# Side-chain replacements in a minibinder against TolB

The target was TolB, a periplasmic protein of the bacterial Tol–Pal system.

Target sequence, which may cover only part of the protein: MRANPQATEIAFLMRDDAGVVQLWLISPQGSGLRQLTANRSDIQSAFNWHPSGEWLGFVLENRIALCHARSGAVTFLTAEGESAPSADAIVFSPDGKYLAWMAEWTAIVSC

Starting sequence of the 81-residue minibinder: MSKDIKYGKKSLEEILRSVGWEPDAPGRFVVELKDGRVVHLLVHNESSTPSRESMIEFLRFLFKEFLKISDEEVERILKEF

Here is the predicted structure of the unmutated complex.
Amino acid sequence: MRANPQATEIAFLMRDDAGVVQLWLISPQGSGLRQLTANRSDIQSAFNWHPSGEWLGFVLENRIALCHARSGAVTFLTAEGESAPSADAIVFSPDGKYLAWMAEWTAIVSC
Amino acid sequence: MSKDIKYGKKSLEEILRSVGWEPDAPGRFVVELKDGRVVHLLVHNESSTPSRESMIEFLRFLFKEFLKISDEEVERILKEF
């Protein structure tokens, strides 16, 4: 589990009622548990908070995804068919403007 | 489109290239590791230029943890950024 930068919420991974691994939020005091994401498939990686506390990044459907921390809305940053990201290799820059990850190979070949 | 960042002697692109990174697409860089894995860097938000300090901290982490460059060499490289 990981606290947001503001230390107001704790995020963690847990299965929902259908057995799908989702992101959940809870207060540091242990109250206000809520499910954040409602994806059809498992989150495939560890996650990290964006430094703003407004987003979380993770691997979903073999793509790099961002999730909005209030709504749970998911946006993909990589295209379908790109190389599969490593499960534990997504990192934000301290100011949140840059994102790095590791993958087994690149789908885009320089010509 | 001006997204190369320069604080000191070498720009971000020059620093990245010096350790083997290559541009892949607008706002994206890649470097292939010896074991065949690829590290990607993506510009997520271009609304403002990051501070040098924040970029140094980020590049230090990437070079040490992903590229496995020694602490001494990382500091030597980043002095020019």

The site centred on a target strand, Y98 to A103, and the preceding loop, V91 to K97. The binder's third strand paired with the target strand through backbone hydrogen bonds, while its second helix lay against the loop. Every structure here was computed, so every binding effect is a prediction rather than a measurement. Each trial made one replacement in the incumbent, the best design so far.

## 1. F58E

Binder F58, on helix 2, nestled against target V91 to P94 and Y98. The predicted interaction suffered with F58E. The variant had no reliable placement, probably because glutamate put a charge on a largely nonpolar surface. F58 stayed.

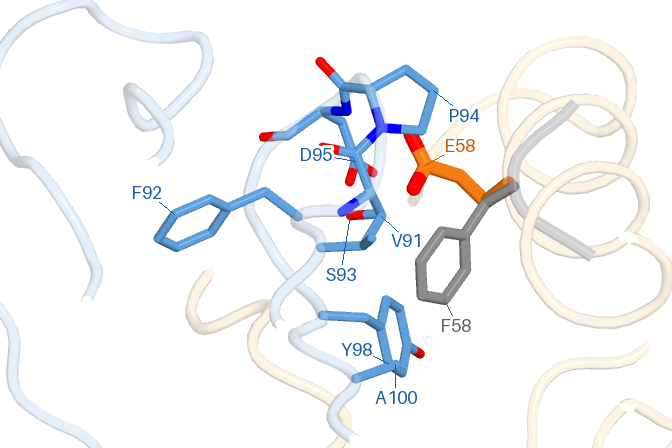
F58E laid onto the earlier design's pose near target F92, P94 and Y98, with the old side chain gray, the new one orange and target residues blue. The close-ups each come from a single predicted structure, whose polar contacts are dashed; some don't hold up in repeat predictions, and the text doesn't count them.

## 2. V39W

Binder V39, on strand 3, touched target M102. With V39W, the binder was expected to bind worse. No dependable complex emerged, suggesting that the bulky indole crowded the paired strands. The replacement was dropped.

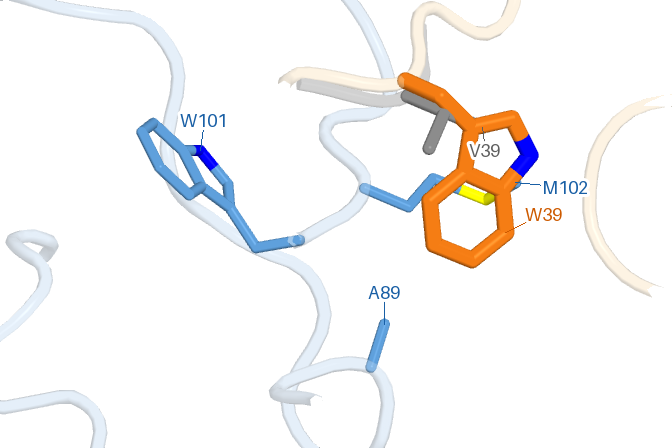
V39W beside target A89, W101 and M102.

## 3. G36Q

Binder G36, on strand 3, had no consistent target contact. The model said G36Q strengthened the interface, and the variant became the incumbent. Q36 rested against target W105 and formed a backbone hydrogen bond with it, while binder L42 and H44 gained packing against target L99. Replacing flexible glycine may have helped extend the strand pairing.

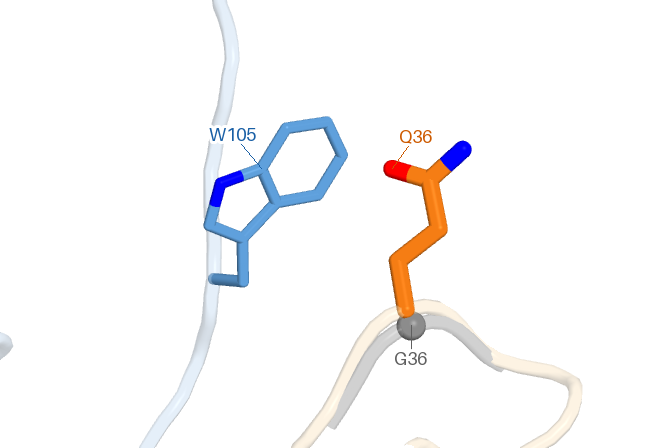
G36Q beside target W105.

## 4. V39L

Binder V39 still lay against target M102. Following V39L, the complex showed improved predicted binding, and leucine was carried forward. L39 contacted target W101 instead, and binder S54 gained a hydrogen bond to target D95, although binder P50 lost its contact there. Leucine plausibly offered extra reach without tryptophan's bulk.

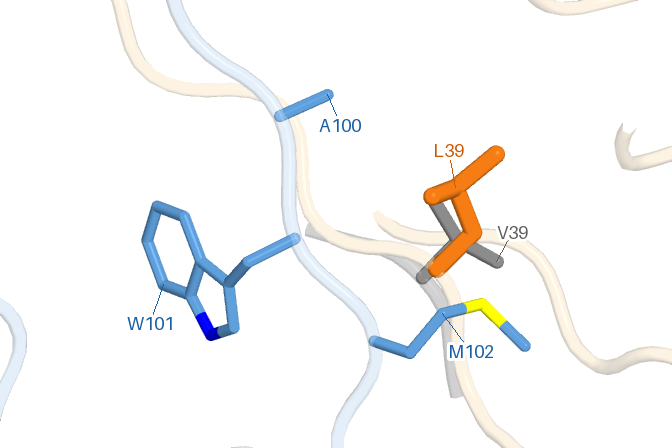
V39L beside target A100, W101 and M102.

## 5. F58V

In this incumbent, binder F58 touched target F92 to P94, Y98 and L99. The computed call for F58V was that binding fell sharply. No convincing pose remained, and F58 was retained. Since valine is also nonpolar, the ring's size and shape probably mattered as well as its hydrophobicity.

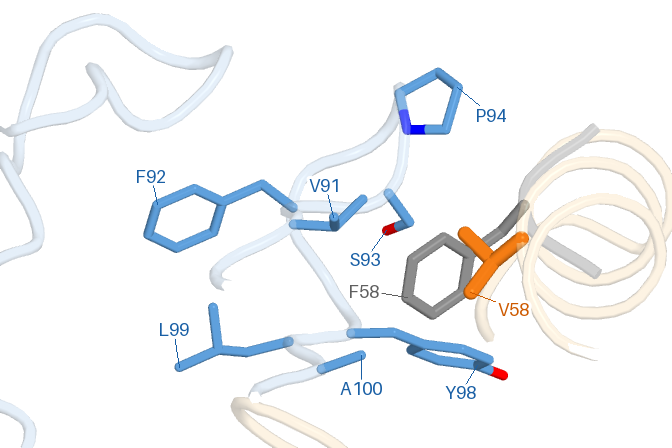
F58V among target F92, P94, Y98 and L99.

## 6. L41K

Binder L41, on strand 3, leaned on target Y98. The modelled interaction suffered badly with L41K, which was discarded. The binding arrangement became uncertain, perhaps because lysine's charge was costly to bury beside the aromatic ring.

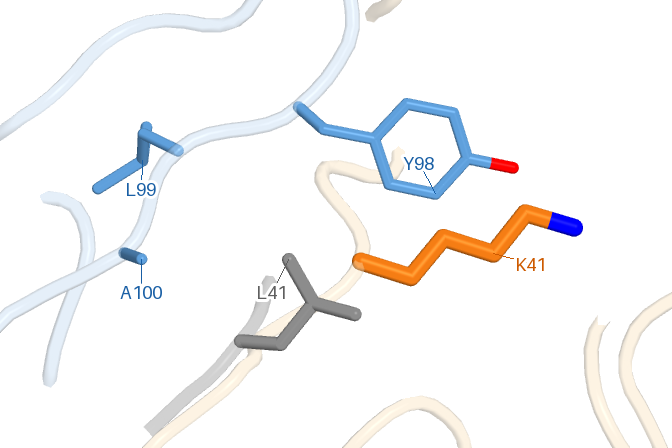
L41K laid onto the earlier design's pose near target Y98, L99 and A100.

## 7. R28D

Binder R28, on strand 2, formed a salt bridge with target E82 and lay against W101. With R28D, the binder was predicted to bind far worse, so arginine stayed. The variant could not be placed reliably. Aspartate likely repelled E82 and was too short to cover W101.

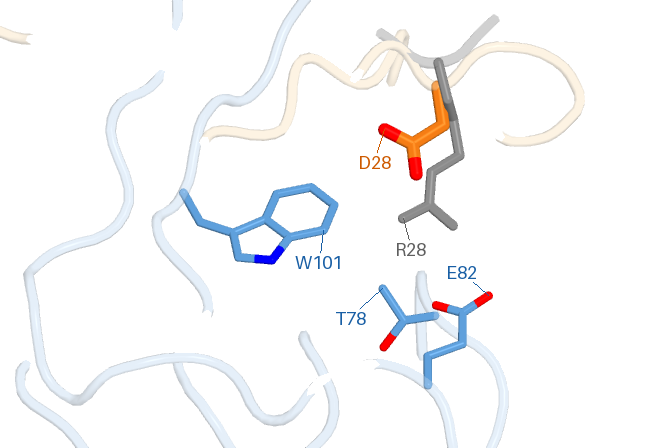
R28D near target T78, E82 and W101.

## 8. N45Y

Binder N45, in the loop after strand 3, touched target K97 and shared a backbone hydrogen bond with it. The model said N45Y greatly weakened the interface, and it was rejected. There was no trustworthy pose to inspect, but a large ring may have disturbed the loop's shape.

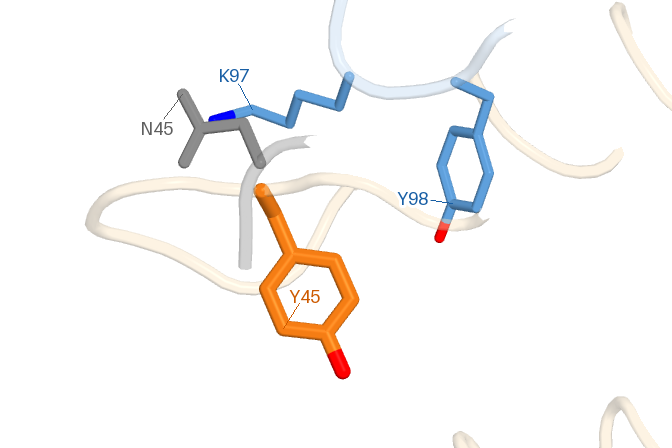
N45Y near target K97 and Y98.

## 9. P50Q

Binder P50, in the loop before helix 2, contacted target K97. Following P50Q, predicted binding was severely impaired, and proline stayed. Q50 only grazed target D95, K97 and Y98, and binder H44, S48 and E57 also lost contacts. Proline's rigidity may have held this region in place.

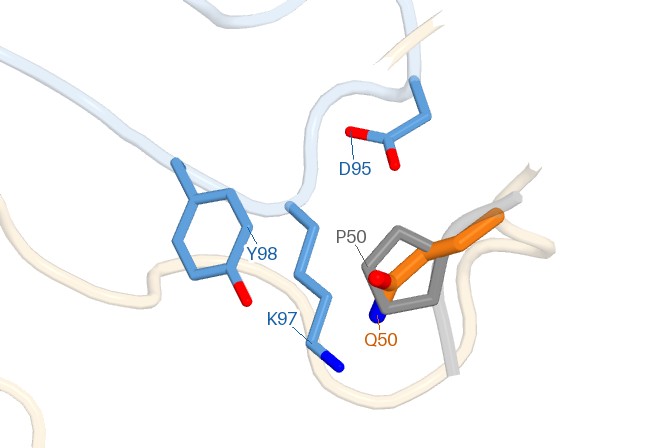
P50Q near target D95, K97 and Y98.

## 10. L33K

Binder L33, on strand 2, met target M102. The prediction for L33K was that binding dropped steeply, leaving the incumbent in place. No credible complex formed in the model, plausibly because a charged side chain was a poor partner for methionine.

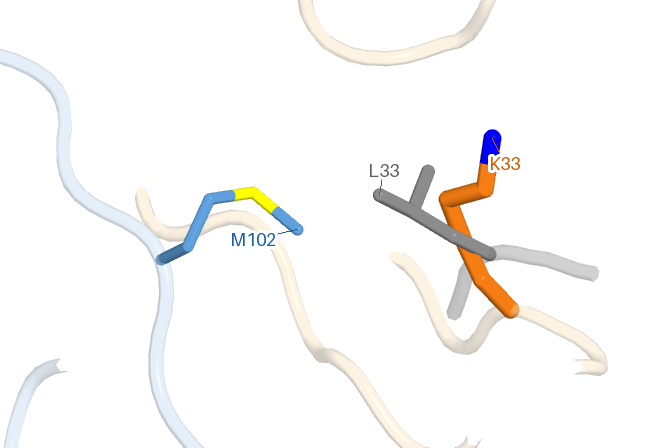
L33K beside target M102.

## 11. E57L

Binder E57, on helix 2, rested against target P94. The computed interaction suffered heavily with E57L, which was set aside. L57 kept no consistent target contact, though that loss hardly explained so large a decline.

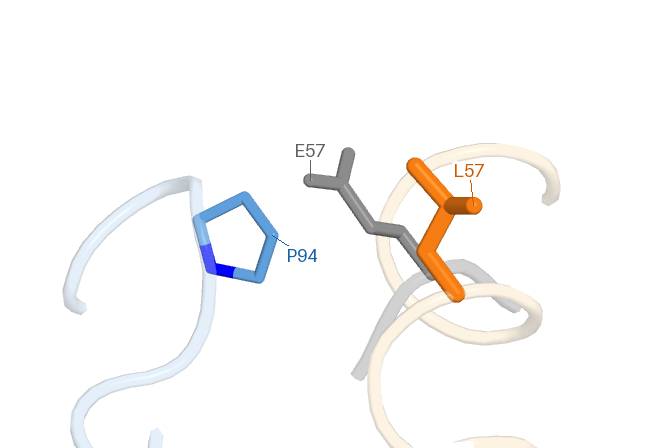
E57L beside target P94.

## 12. Q36A

Binder Q36 only brushed target W105 in this incumbent. With Q36A, the binder was expected to bind worse, and glutamine stayed. A36 nevertheless packed against W105 and made the backbone hydrogen bond, so the contacts did not explain glutamine's advantage.

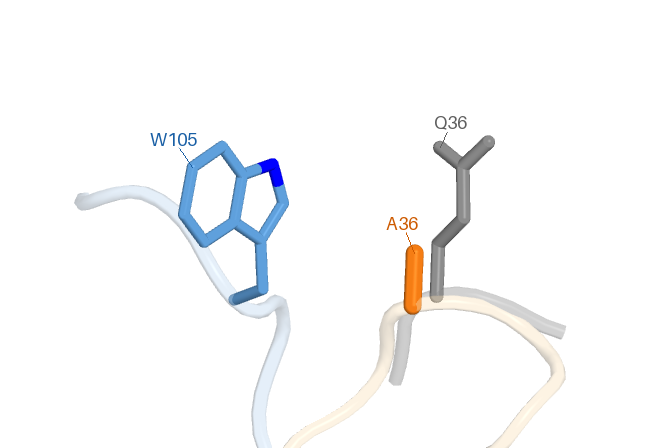
Q36A beside target W105.

## 13. V43R

Binder V43, at the end of strand 3, touched target Y98. The model said V43R strengthened the interface, making this variant the incumbent. R43 kept the Y98 contact, binder S51 gained a backbone hydrogen bond to target D95, and binder F58 reached target A100. Meanwhile, binder H44 parted from target L99, and binder N45 from target K97. Arginine's long stem may have preserved packing while the binder settled differently.

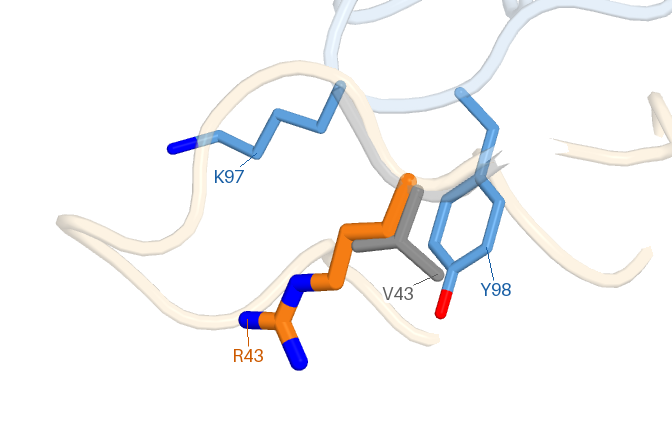
V43R beside target K97 and Y98.

## 14. H40L

Binder H40, on strand 3, lay against target W101 and paired with its backbone. Following H40L, modelled binding was greatly impaired, so histidine remained. No reliable pose was found. Leucine could in principle make the same backbone bond, which suggested that histidine's flat, polar ring mattered.

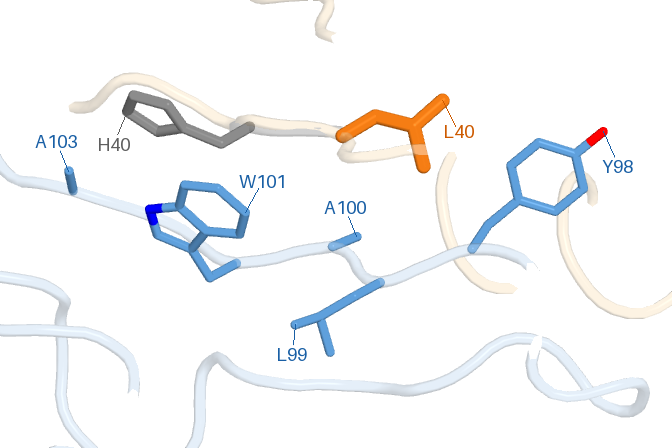
H40L near target L99, W101 and A103.

## 15. H44S

Binder H44, just past strand 3, touched target L66 and paired with the backbone of K97. The computed call for H44S was that binding stayed about flat, and the incumbent stood. S44 kept the backbone bond and added hydrogen bonds to the backbones of target G96 and K97. These may have offset the loss of packing against L66 and between binder L39 and target W101.

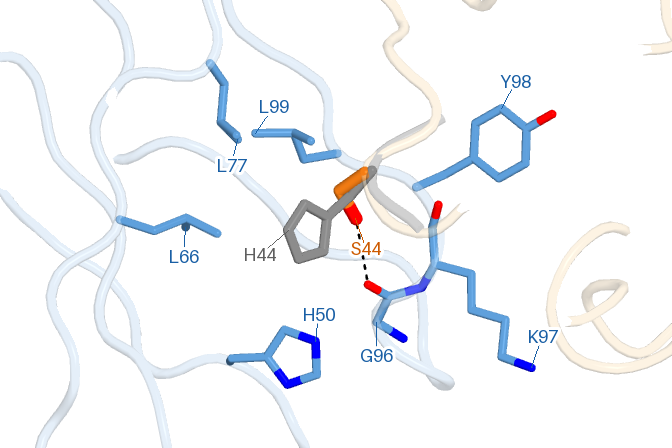
H44S near target L66, G96 and K97.

## 16. E57L

Binder E57 still touched target P94 in the incumbent, which now carried R43. The predicted interaction was essentially unaffected by E57L, and it was not adopted. L57 held the P94 contact, and binder R37 gained a salt bridge with target D88. The contrast with trial 11 could reflect the changed background or variability in the predictions.

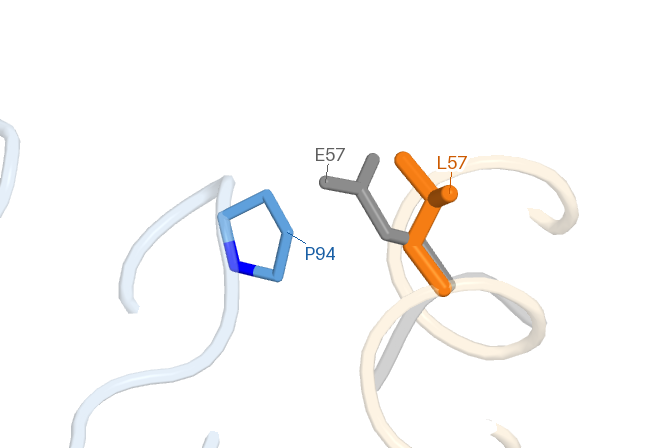
E57L next to target P94.

## 17. L42V

Binder L42, on strand 3, contacted target L77, L99 and W101 and paired with the backbone of L99. With L42V, the binder was predicted to bind worse, so leucine stayed. V42 kept everything except the L77 contact, probably because it was too short to reach.

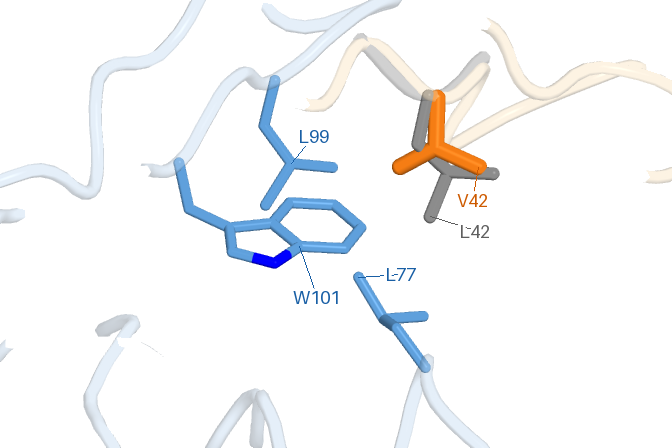
L42V among target L77, L99 and W101.

## What the predictions favored

The best design carried G36Q, V39L and V43R. Its predicted binding ranked far above the start's, and its interface was modelled with confidence.

Final sequence: MSKDIKYGKKSLEEILRSVGWEPDAPGRFVVELKDQRVLHLLRHNESSTPSRESMIEFLRFLFKEFLKISDEEVERILKEF

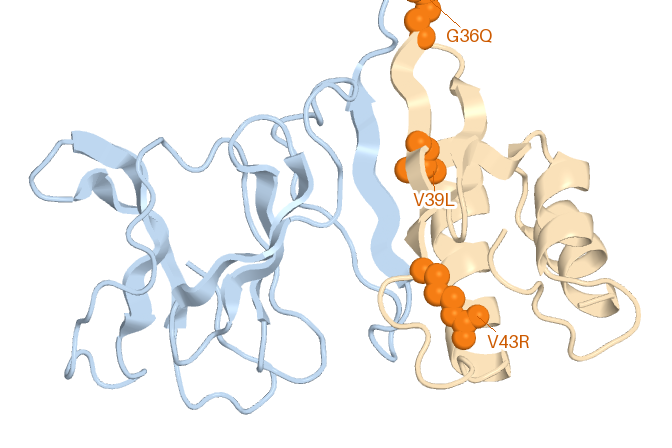
The whole final complex, with the target pale blue, the binder pale orange and side chains that differ from the start as orange spheres.

The predictions favored a binder strand paired along target K97 to W105. On that strand, they preferred glutamine to glycine or alanine at 36, leucine to valine or tryptophan at 39, and histidine at 40 against target W101. Binder L41 and R43 suited target Y98, while binder L42 had the length to reach target L77.

Around the strand, the favored binder had a large aromatic at 58 against the target loop, arginine at 28 opposite target E82, nonpolar leucine at 33 beside target M102, and proline at 50. Position 44 accepted histidine or serine, whereas glutamate was the safer choice at 57. The predictions argued against adding charge at binder positions 33, 41 or 58, reversing it at 28, shortening the side chains at 42 or 58, and placing bulky rings at 39 or 45.